# An antibody Fv against a DUF4296 domain-containing protein

Target, a DUF4296 domain-containing protein from unclassified Bacteroidota: MKDKLKYIIFSILICCLFACSQNKDNLKKKQSPYILNRDSMINILVDIHLAEAYISYMQNKTANIKSTTKATYDSLLKRHNITIEILDSNLYYYASKPKELENMYQEVIMKITQK

Starting Fv, numbered sequentially along each chain: VH: QVQLQESGPGLVKPSETLSLTCTVSGGSIRNSFYSWGWIRQPPGKGLEWIGSIYFTGSTNYNPSLKSRVTISVDTSKNQFSLKMNSMTAADTAVYYCAREFSLGSQLTGRIFLIYFDYWGQGTLVTVSS VL: QSALTQPPSVSGAPGQRVAISCTGSSANIGGGSAVHWYQQLPRTAPKLLIYGNDNRPSGVPDRFSGSQSGTSASLVITGLQPEDEADYFCQSLDRSLNAAVFGTGTKVTVL

Computed backbone of the complex, before any changes:
């Protein structure tokens, strides 16, 4: 099960890097914080939960979990063409809308379990 | 339905270490959407968040208590635990474990959303010489 | 410790409306952190009453409502009933402390 999750995450990362790189250029700029739309944020939340599950899986298997965590989040940021500042501001923004966030989580859970 | 139950000694001598365990039933502690928290309440007073743990072992602590608190998890027993060093009379309180809905980042340690949807019954810990 | 201020007590007769304020700072409520409310009946554990400013968990009557504006939040109980006599605590996230912070607590007395 844990090995299968690791493989699934690696496969998602590879595919997403190729597909997303062109779309990300418009969001990489170091500009004022902006709000991502609901569907983009749902996809980011899916990837956060998958990334954290991967990091959890790797915690007993690596001498340097800190470096693994950073690399995993760097890949997530690149795949979604956002900076950590944009991610943080959007997490705060959507956390301030708990009713909307709860509805978004229904879709997040569905996407994680569909694979 | 998830249920939480605290266990541990009700009496601790000054300067000694408190050790409490929370047993989770009706659901798995290995859940990527929840963390597991400790909150205390001195008699007749308010609530103070002590800290929380994700099932991977990642922790967040109240800065006011961080220097003397350790929270740990044993996923094989479906349990998480609190150790608090250097207990004083001011630490006399009811100690609660709780399931925590939270949104945070393992990269930064930053919390973005945190609230507690299921609570244990609480256990009174008295610090007395 | 607590960064959120609540009145120590409020009271009302059955059927009346009572409101409980919860005042924070720009580091928590004023910075956009959601406010959650807990009911603590005598000699029991707290129970989540309101989450995310205004959402009621299943089983919480609609006479309980929450709101947030600026640096403050409010819990309103309409149609006050004897079983509503309890302590009520607000809670939010303090971004500067990176910590859950609770209010000072309000005892609701039903006259």
């Amino acid at each position: 099960m844990k090995d299968k999750l690791k493989y699934i995450i690696f496969s998602i990362l590879i595919c997403c890097l190729f597909a997303c790189s062109q779309n990300k250029d418009n969001l990489k700029k170091k500009q004022s914080p902006y709000i991502l739309n609901r569907d983009s944020m749902i996809n980011i939340l899916v990837d956060i939960h998958l990334a954290e599950a991967y990091i959890s899986y790797m915690q007993n298997k690596t001498a340097n979990i800190k470096s693994t965590t950073k690399a995993t989040y760097d890949s997530l940021l690149k795949r979604h063409n956002i900076t950590i500042e944009i991610l943080d501001s959007n997490l705060y923004y959507y956390a301030s809308k708990p009713k909307e966030l709860e509805n978004m989580y229904q879709e997040v859970i569905m996407k994680i379990t569909q694979k | 339905q998830v249920q939480l139950q605290e266990s541990g000694p009700g009496l601790v001598k000054p300067s000694e270490t408190l050790s409490l365990t929370c047993t989770v039933s009706g659901g798995s502690i290995r859940n990527s959407f929840y963390s597991w928290g400790w909150i205390r309440q001195p008699p007749g007073k308010g609530l103070e968040w002590i800290g929380s743990i994700y099932f991977t072992g990642s922790t967040n602590y109240n800065p006011s208590l961080k220097s003397r608190v350790t929270i740990s998890v044993d996923t094989s027993k479906n349990q998480f635990s609190l150790k608090m060093n250097s207990m004083t009379a001011a630490d006399t309180a009811v100690y609660y474990c709780a399931r925590e809905f939270s949104l945070g980042s393992q990269l930064t340690g930053r919390i973005f959303l945190i609230y507690f949807d299921y609570w244990g019954q609480g256990t009174l810990v008295t610090v007395s010489s | 410790q607590s960064a959120l201020t609540q009145p120590p007590s409020v009271s009302g007769a059955p059927g009346q409306r009572v409101a409980i304020s919860c005042t924070g700072s720009s580091a928590n409520i004023g910075g956009g952190s959601a406010v959650h409310w807990y009911q603590q009946l005598p000699r029991t554990a707290p129970k989540l009453l309101i989450y995310g400013n205004d959402n009621r968990p299943s089983g919480v009557p609609d006479r309980f409502s929450g709101s947030q504006s600026g640096t403050s939040a409010s819990l309103v109980i309409t149609g006050l009933q004897p079983e509503d006599e309890a302590d009520y605590f607000c809670q939010s996230l303090d971004r500067s402390l990176n910590a859950a912070v609770f209010g000072t607590g309000t005892k609701v007395t039903v006259l």

All structures and mutation effects described here were predicted by computation, and none was measured in an experiment.

## CDR-H2 and CDR-H3

The first mutant changed VH threonine 56 to valine and VH phenylalanine 112 to isoleucine. The threonine had touched target Ser56 and made a backbone hydrogen bond with Gln59, while the ring lay against target Asp88, Leu91 and Tyr92. It ranked lower than the parent. The pose shifted, and the Gln59 bond and Asp88 packing disappeared; either loss could have contributed.

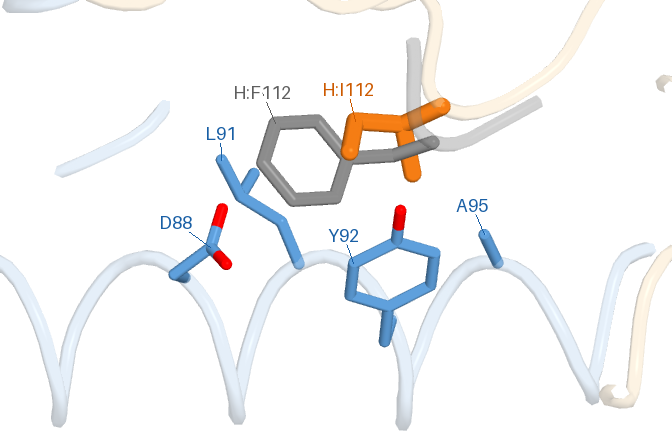
VH phenylalanine 112 to isoleucine beside target Asp88, Leu91 and Tyr92, with the old side chain gray, the new one orange and the target blue. Dashes in these pictures mark polar contacts in a single prediction; a bond that most other predictions lack is treated as absent in the text.

VH leucine 107 to valine, at a contact with target Lys70 and Tyr73, was paired with VH phenylalanine 112 to methionine. The ranking stayed about level, and the parent was kept. In a shifted pose, VH Val107 met target Tyr73 and Ile84, and the methionine reached all the ring's partners. Both sites seemed to tolerate some nonpolar substitution.

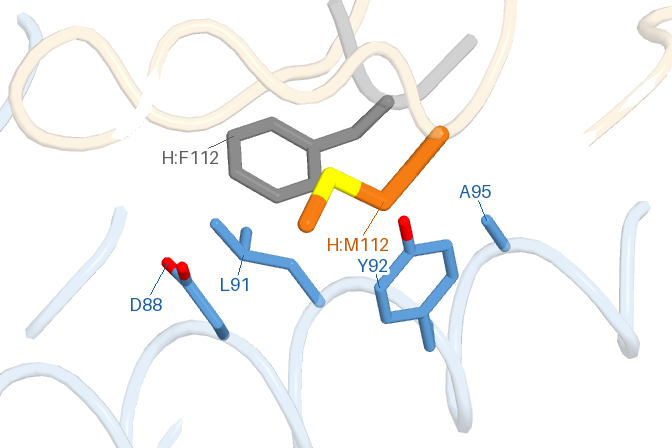
VH phenylalanine 112 to methionine near target Asp88, Leu91 and Tyr92.

VH phenylalanine 112 to arginine put a charge in place of that ring. This mutant ranked far lower, and its complex could not be modelled reliably. Despite the nearby acid, the patch around target Leu91 and Tyr92 probably needed nonpolar cover.

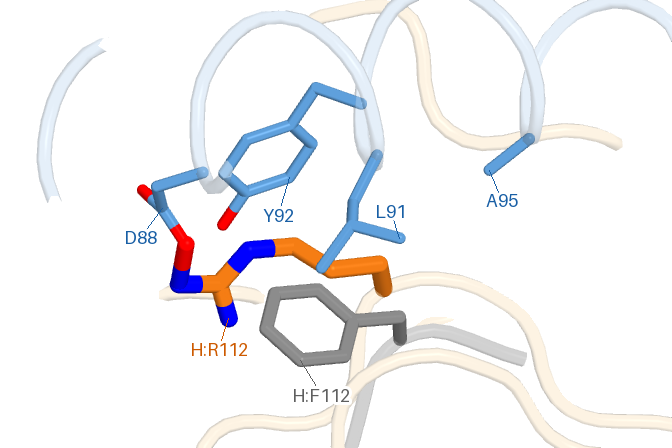
VH phenylalanine 112 to arginine near target Asp88, Leu91 and Tyr92.

VH glutamine 106 to arginine altered a residue resting on target Glu52. It ranked higher and became the parent. The arginine formed a salt bridge with Glu52 and also packed against target Thr69 and Tyr73, so both charge and length plausibly helped.

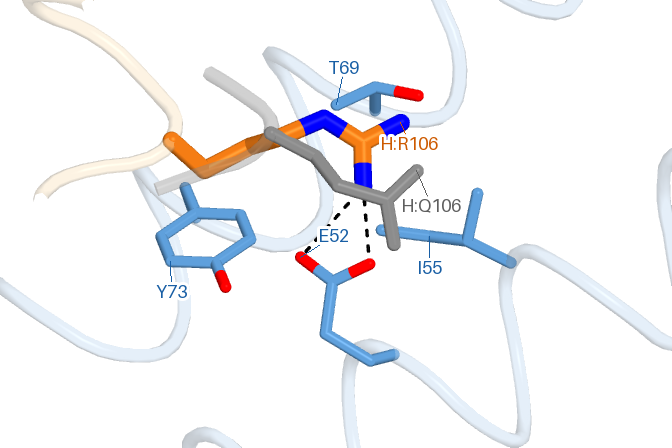
VH glutamine 106 to arginine among target Glu52, Thr69 and Tyr73.

VH threonine 56 to isoleucine revisited the contact with target Ser56 and Gln59. The mutant ranked lower. Isoleucine touched target Ile55 and Gln59 but lost the backbone hydrogen bond, as valine had, suggesting that a small polar residue sat better here.

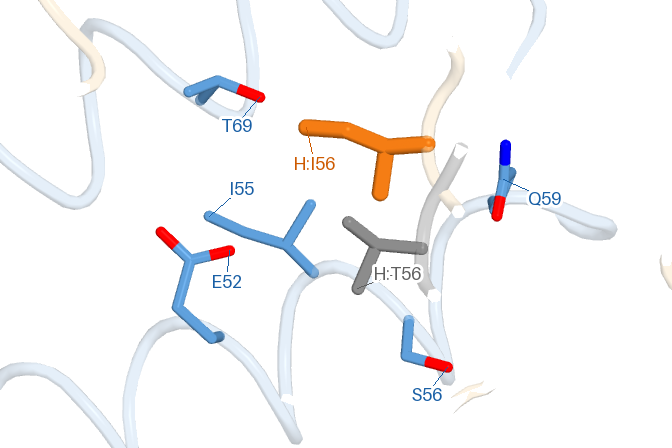
VH threonine 56 to isoleucine near target Ile55, Ser56 and Gln59.

## VL and the neighboring CDR-H3 contacts

VH arginine 106 to leucine came with VL arginine 95 to phenylalanine. The former arginine had paired with target Glu52, and the latter had hydrogen-bonded to target Tyr92. Together they ranked lower. The pose moved, and although both replacements still packed against the target, the lost polar bonds likely outweighed that.

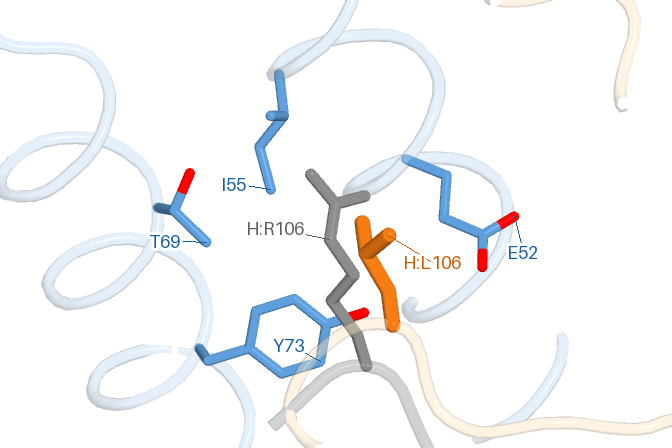
VH arginine 106 to leucine near target Glu52 and Tyr73.

The next mutant combined VH glycine 104 to serine with VL asparagine 55 to valine. The glycine had grazed target Leu91, and the asparagine had leaned on target Lys99. It ranked below the parent. Contacts were essentially unchanged and offered no explanation.

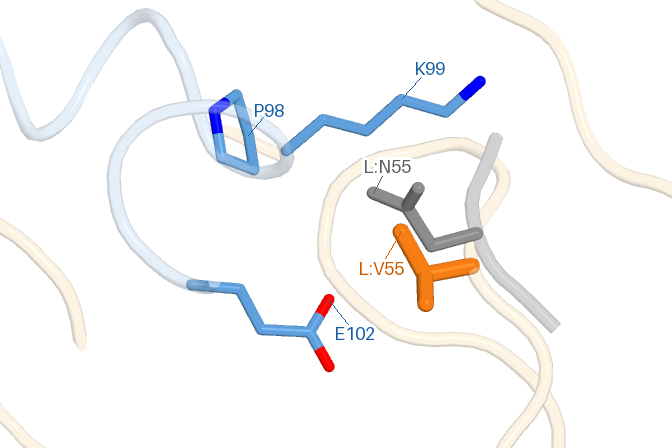
VL asparagine 55 to valine near target Lys99.

VH leucine 107 to glycine was joined by VL tyrosine 51 to phenylalanine. The leucine had covered target Tyr73 and Ile84, and the tyrosine had hydrogen-bonded to target Glu102. This pair ranked far lower. Glycine left its patch nearly bare, and phenylalanine lacked the bonding hydroxyl. Both losses may have mattered.

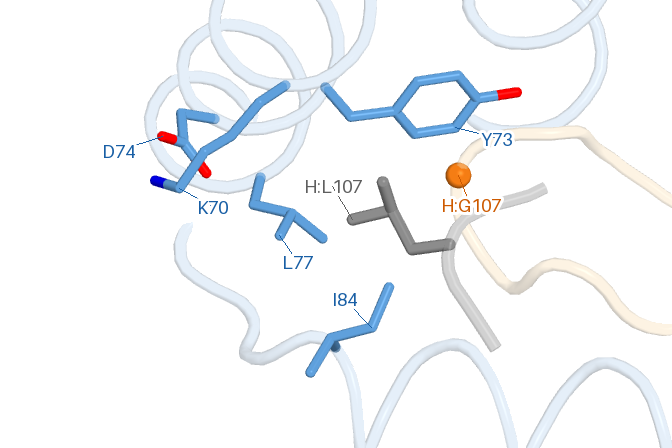
VH leucine 107 to glycine near target Tyr73 and Ile84.

## Around target Glu52 and Asp88

VH serine 58 to arginine, at a position without lasting target contact, accompanied VH phenylalanine 112 to tyrosine on the Asp88, Leu91 and Tyr92 patch. The mutant ranked higher, and both mutations were carried forward. VH Arg58 formed a salt bridge with target Glu52, while VH Tyr112 kept the ring's packing and hydrogen-bonded to target Asp88. Each supplied a partner for an acid, though their shares of the gain were not separated.

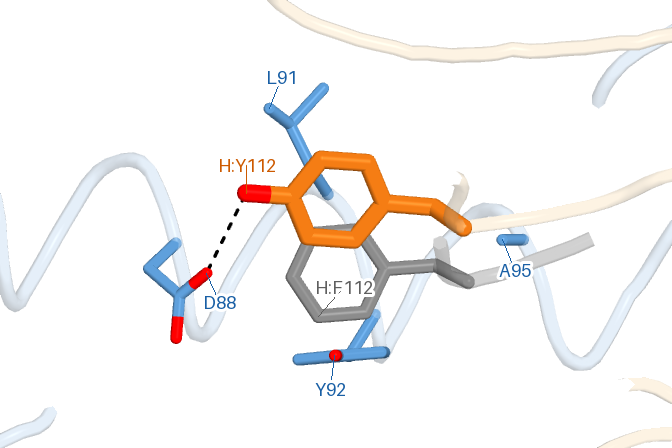
VH phenylalanine 112 to tyrosine near target Asp88, Leu91 and Tyr92.

VH tyrosine 112 to valine replaced that ring, alongside VH leucine 113 to tryptophan at a contact with target Ala95 and Pro98. The result ranked far lower. Valine lost target Asp88, tryptophan extended to target Leu101, and the pose shifted. Moving bulk between these neighbors may have unseated the loop.

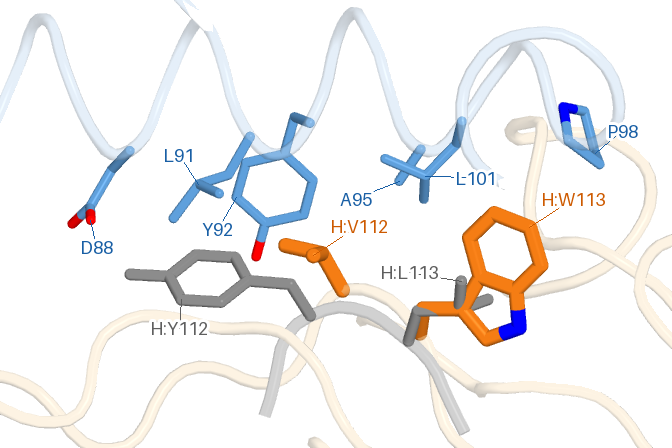
VH tyrosine 112 to valine and leucine 113 to tryptophan near target Asp88, Tyr92, Ala95 and Pro98.

VH serine 102 to arginine and VH leucine 107 to aspartate followed. The serine had only brushed target Tyr105, whereas the leucine lay on target Tyr73 and Ile84. This mutant ranked far below the parent. The arginine found no stable partner, and the aspartate lost Ile84, plausibly because a charge suited that nonpolar surface poorly.

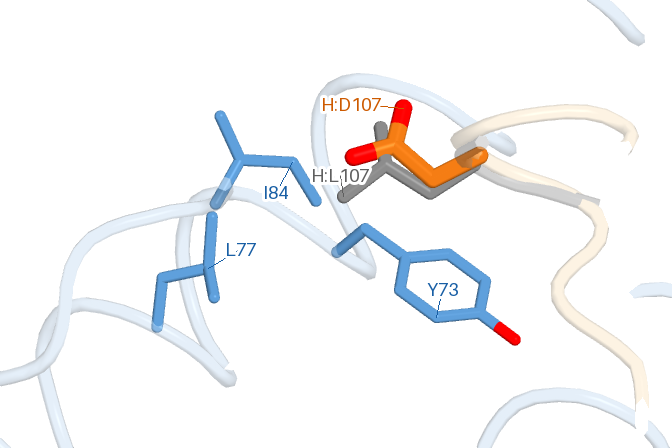
VH leucine 107 to aspartate near target Tyr73 and Ile84.

VH arginine 58 to serine reverted the residue paired with target Glu52, while VH phenylalanine 101 to leucine replaced a ring against target Glu102 and Tyr105. The combination ranked lower. Neither new residue held a steady contact, so the cost could have come from either site.

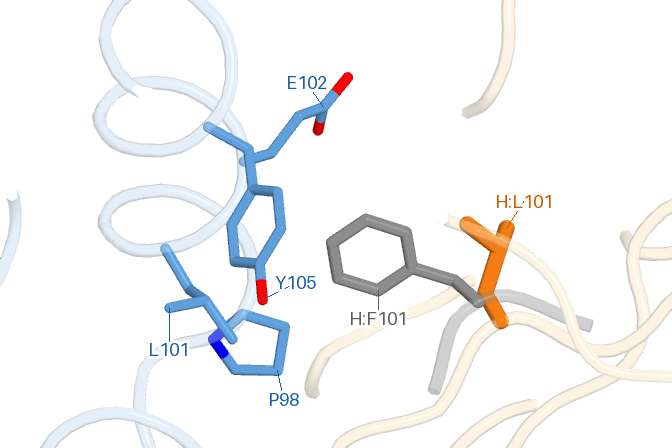
VH phenylalanine 101 to leucine near target Glu102 and Tyr105.

VH arginine 58 to serine was then paired with VH phenylalanine 55 to tyrosine, where the ring had no consistent target contact. It too ranked lower. The tyrosine gained no partner and the Glu52 salt bridge was again missing, which supported a role for VH Arg58 without isolating it.

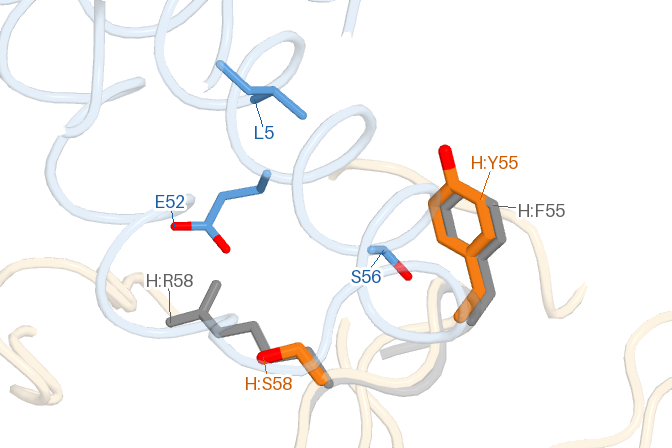
VH arginine 58 to serine and phenylalanine 55 to tyrosine near target Glu52 and Ser56.

## CDR-H1 and the CDR-H3 packing face

One mutant carried VH phenylalanine 33 to asparagine and VH serine 105 to isoleucine. The ring had touched target His49, Tyr105, Val108 and Ile109, and the serine had hydrogen-bonded to target Tyr73. It ranked higher and became the parent. The asparagine kept only Tyr105 and Ile109, but the isoleucine nestled among target Ile48, Tyr73 and Leu91. Filling that nonpolar space was a plausible benefit, although neither mutation was tried alone.

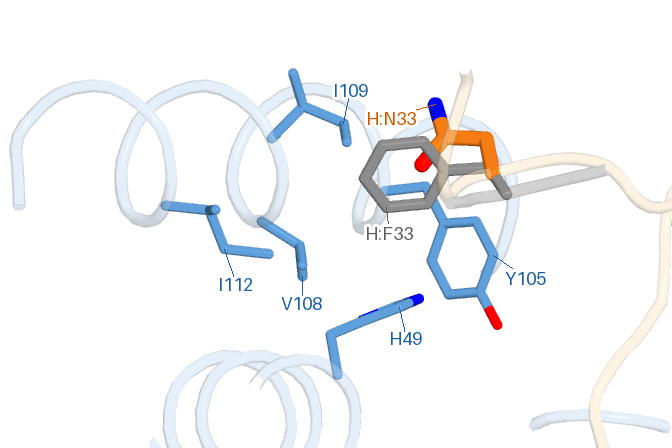
VH phenylalanine 33 to asparagine near target His49, Tyr105, Val108 and Ile109.

VH tyrosine 112 to tryptophan enlarged the ring that bonded to target Asp88 and lay on Leu91 and Tyr92. It ranked far lower. The packing partners remained, but the hydrogen bond vanished, as did the distant salt bridge from VH Arg58. The larger ring may have disturbed how the whole Fv sat.

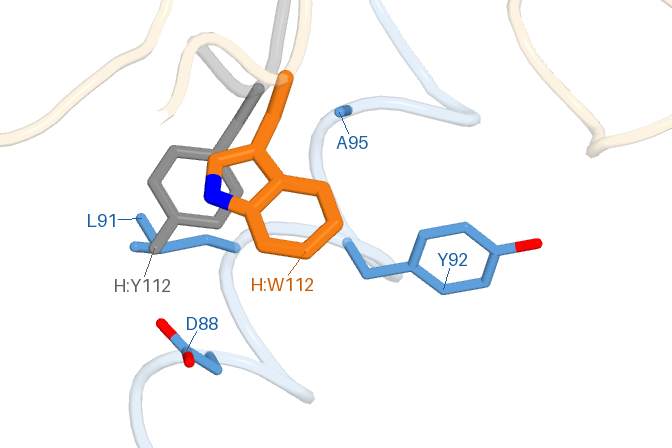
VH tyrosine 112 to tryptophan near target Asp88, Leu91 and Tyr92.

VH leucine 103 to tryptophan was combined with VL tyrosine 51 to glutamine. The leucine had touched target Leu91 and Leu101; the tyrosine had rested on target Pro98 and Lys99 and bonded to Glu102. The mutant ranked lower. Tryptophan added contacts with target Leu45, Ala95 and Tyr105, but the pose shifted, glutamine made little contact, and VH Arg58 lost its salt bridge. The local gain apparently did not offset these losses.

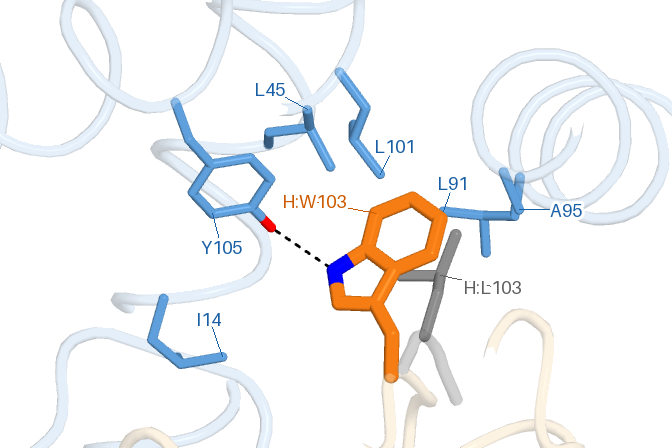
VH leucine 103 to tryptophan among target Leu45, Leu91, Ala95, Leu101 and Tyr105.

VH tyrosine 112 to arginine and VH leucine 113 to phenylalanine changed the residues covering target Asp88, Leu91, Tyr92, Ala95 and Pro98. This pair ranked far lower. In a shifted pose, phenylalanine traded Pro98 for Tyr92, and arginine made no lasting contact, consistent with its earlier poor fit here.

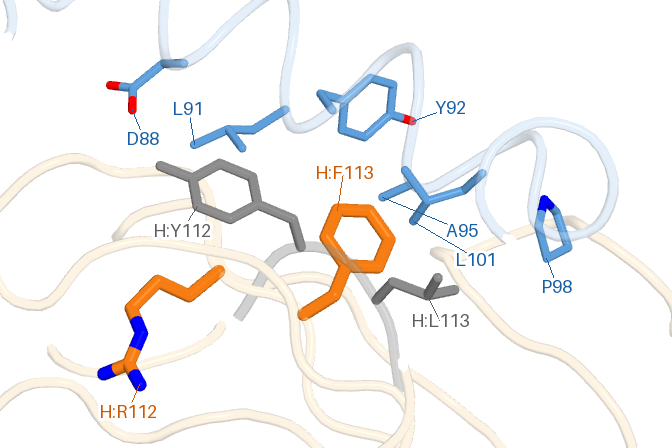
VH tyrosine 112 to arginine and leucine 113 to phenylalanine near target Asp88, Tyr92, Ala95 and Pro98.

## The interface as a whole

The best design carried Asn33, Arg58, Ile105, Arg106 and Tyr112 in VH, with VL unchanged. It ranked far higher than the start, and its interface was predicted with confidence.

Final Fv: VH: QVQLQESGPGLVKPSETLSLTCTVSGGSIRNSNYSWGWIRQPPGKGLEWIGSIYFTGRTNYNPSLKSRVTISVDTSKNQFSLKMNSMTAADTAVYYCAREFSLGIRLTGRIYLIYFDYWGQGTLVTVSS VL: QSALTQPPSVSGAPGQRVAISCTGSSANIGGGSAVHWYQQLPRTAPKLLIYGNDNRPSGVPDRFSGSQSGTSASLVITGLQPEDEADYFCQSLDRSLNAAVFGTGTKVTVL

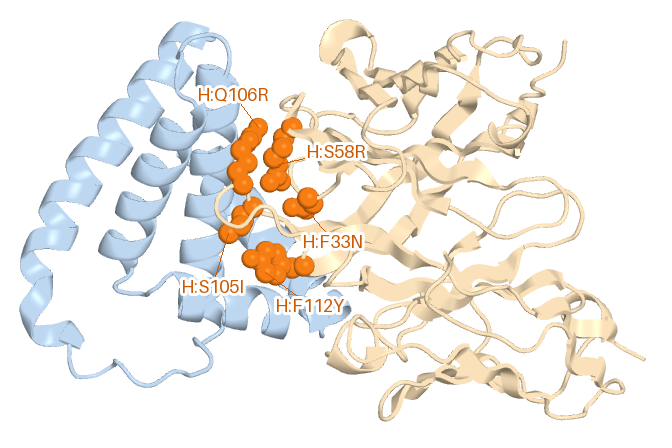
The final complex, with the target pale blue, the Fv pale orange and the changed side chains as orange spheres.

The predictions favored a nonpolar CDR-H3 face on the target's helices, bordered by partners for its acids. Target Glu52 was best served by arginines at VH 106 and 58, with the clearest evidence for 106. VH 112 favored tyrosine, which covered target Leu91 and Tyr92 while bonding to Asp88, an acid also paired with VH Arg110. Aliphatic side chains at VH 103, 105, 107 and 113 suited the surface formed by target Ile48, Tyr73, Ile84, Leu91, Ala95, Pro98 and Leu101. The preferred designs also kept a small polar threonine at VH 56, phenylalanine at VH 101 against target Tyr105, and VL Tyr51 bonded to target Glu102.

The predictions argued most directly against arginine or tryptophan at VH 112 and isoleucine at VH 56. Paired mutations also cautioned against glycine or aspartate at VH 107, larger rings at VH 103 or 113, and removing the hydroxyl of VL Tyr51.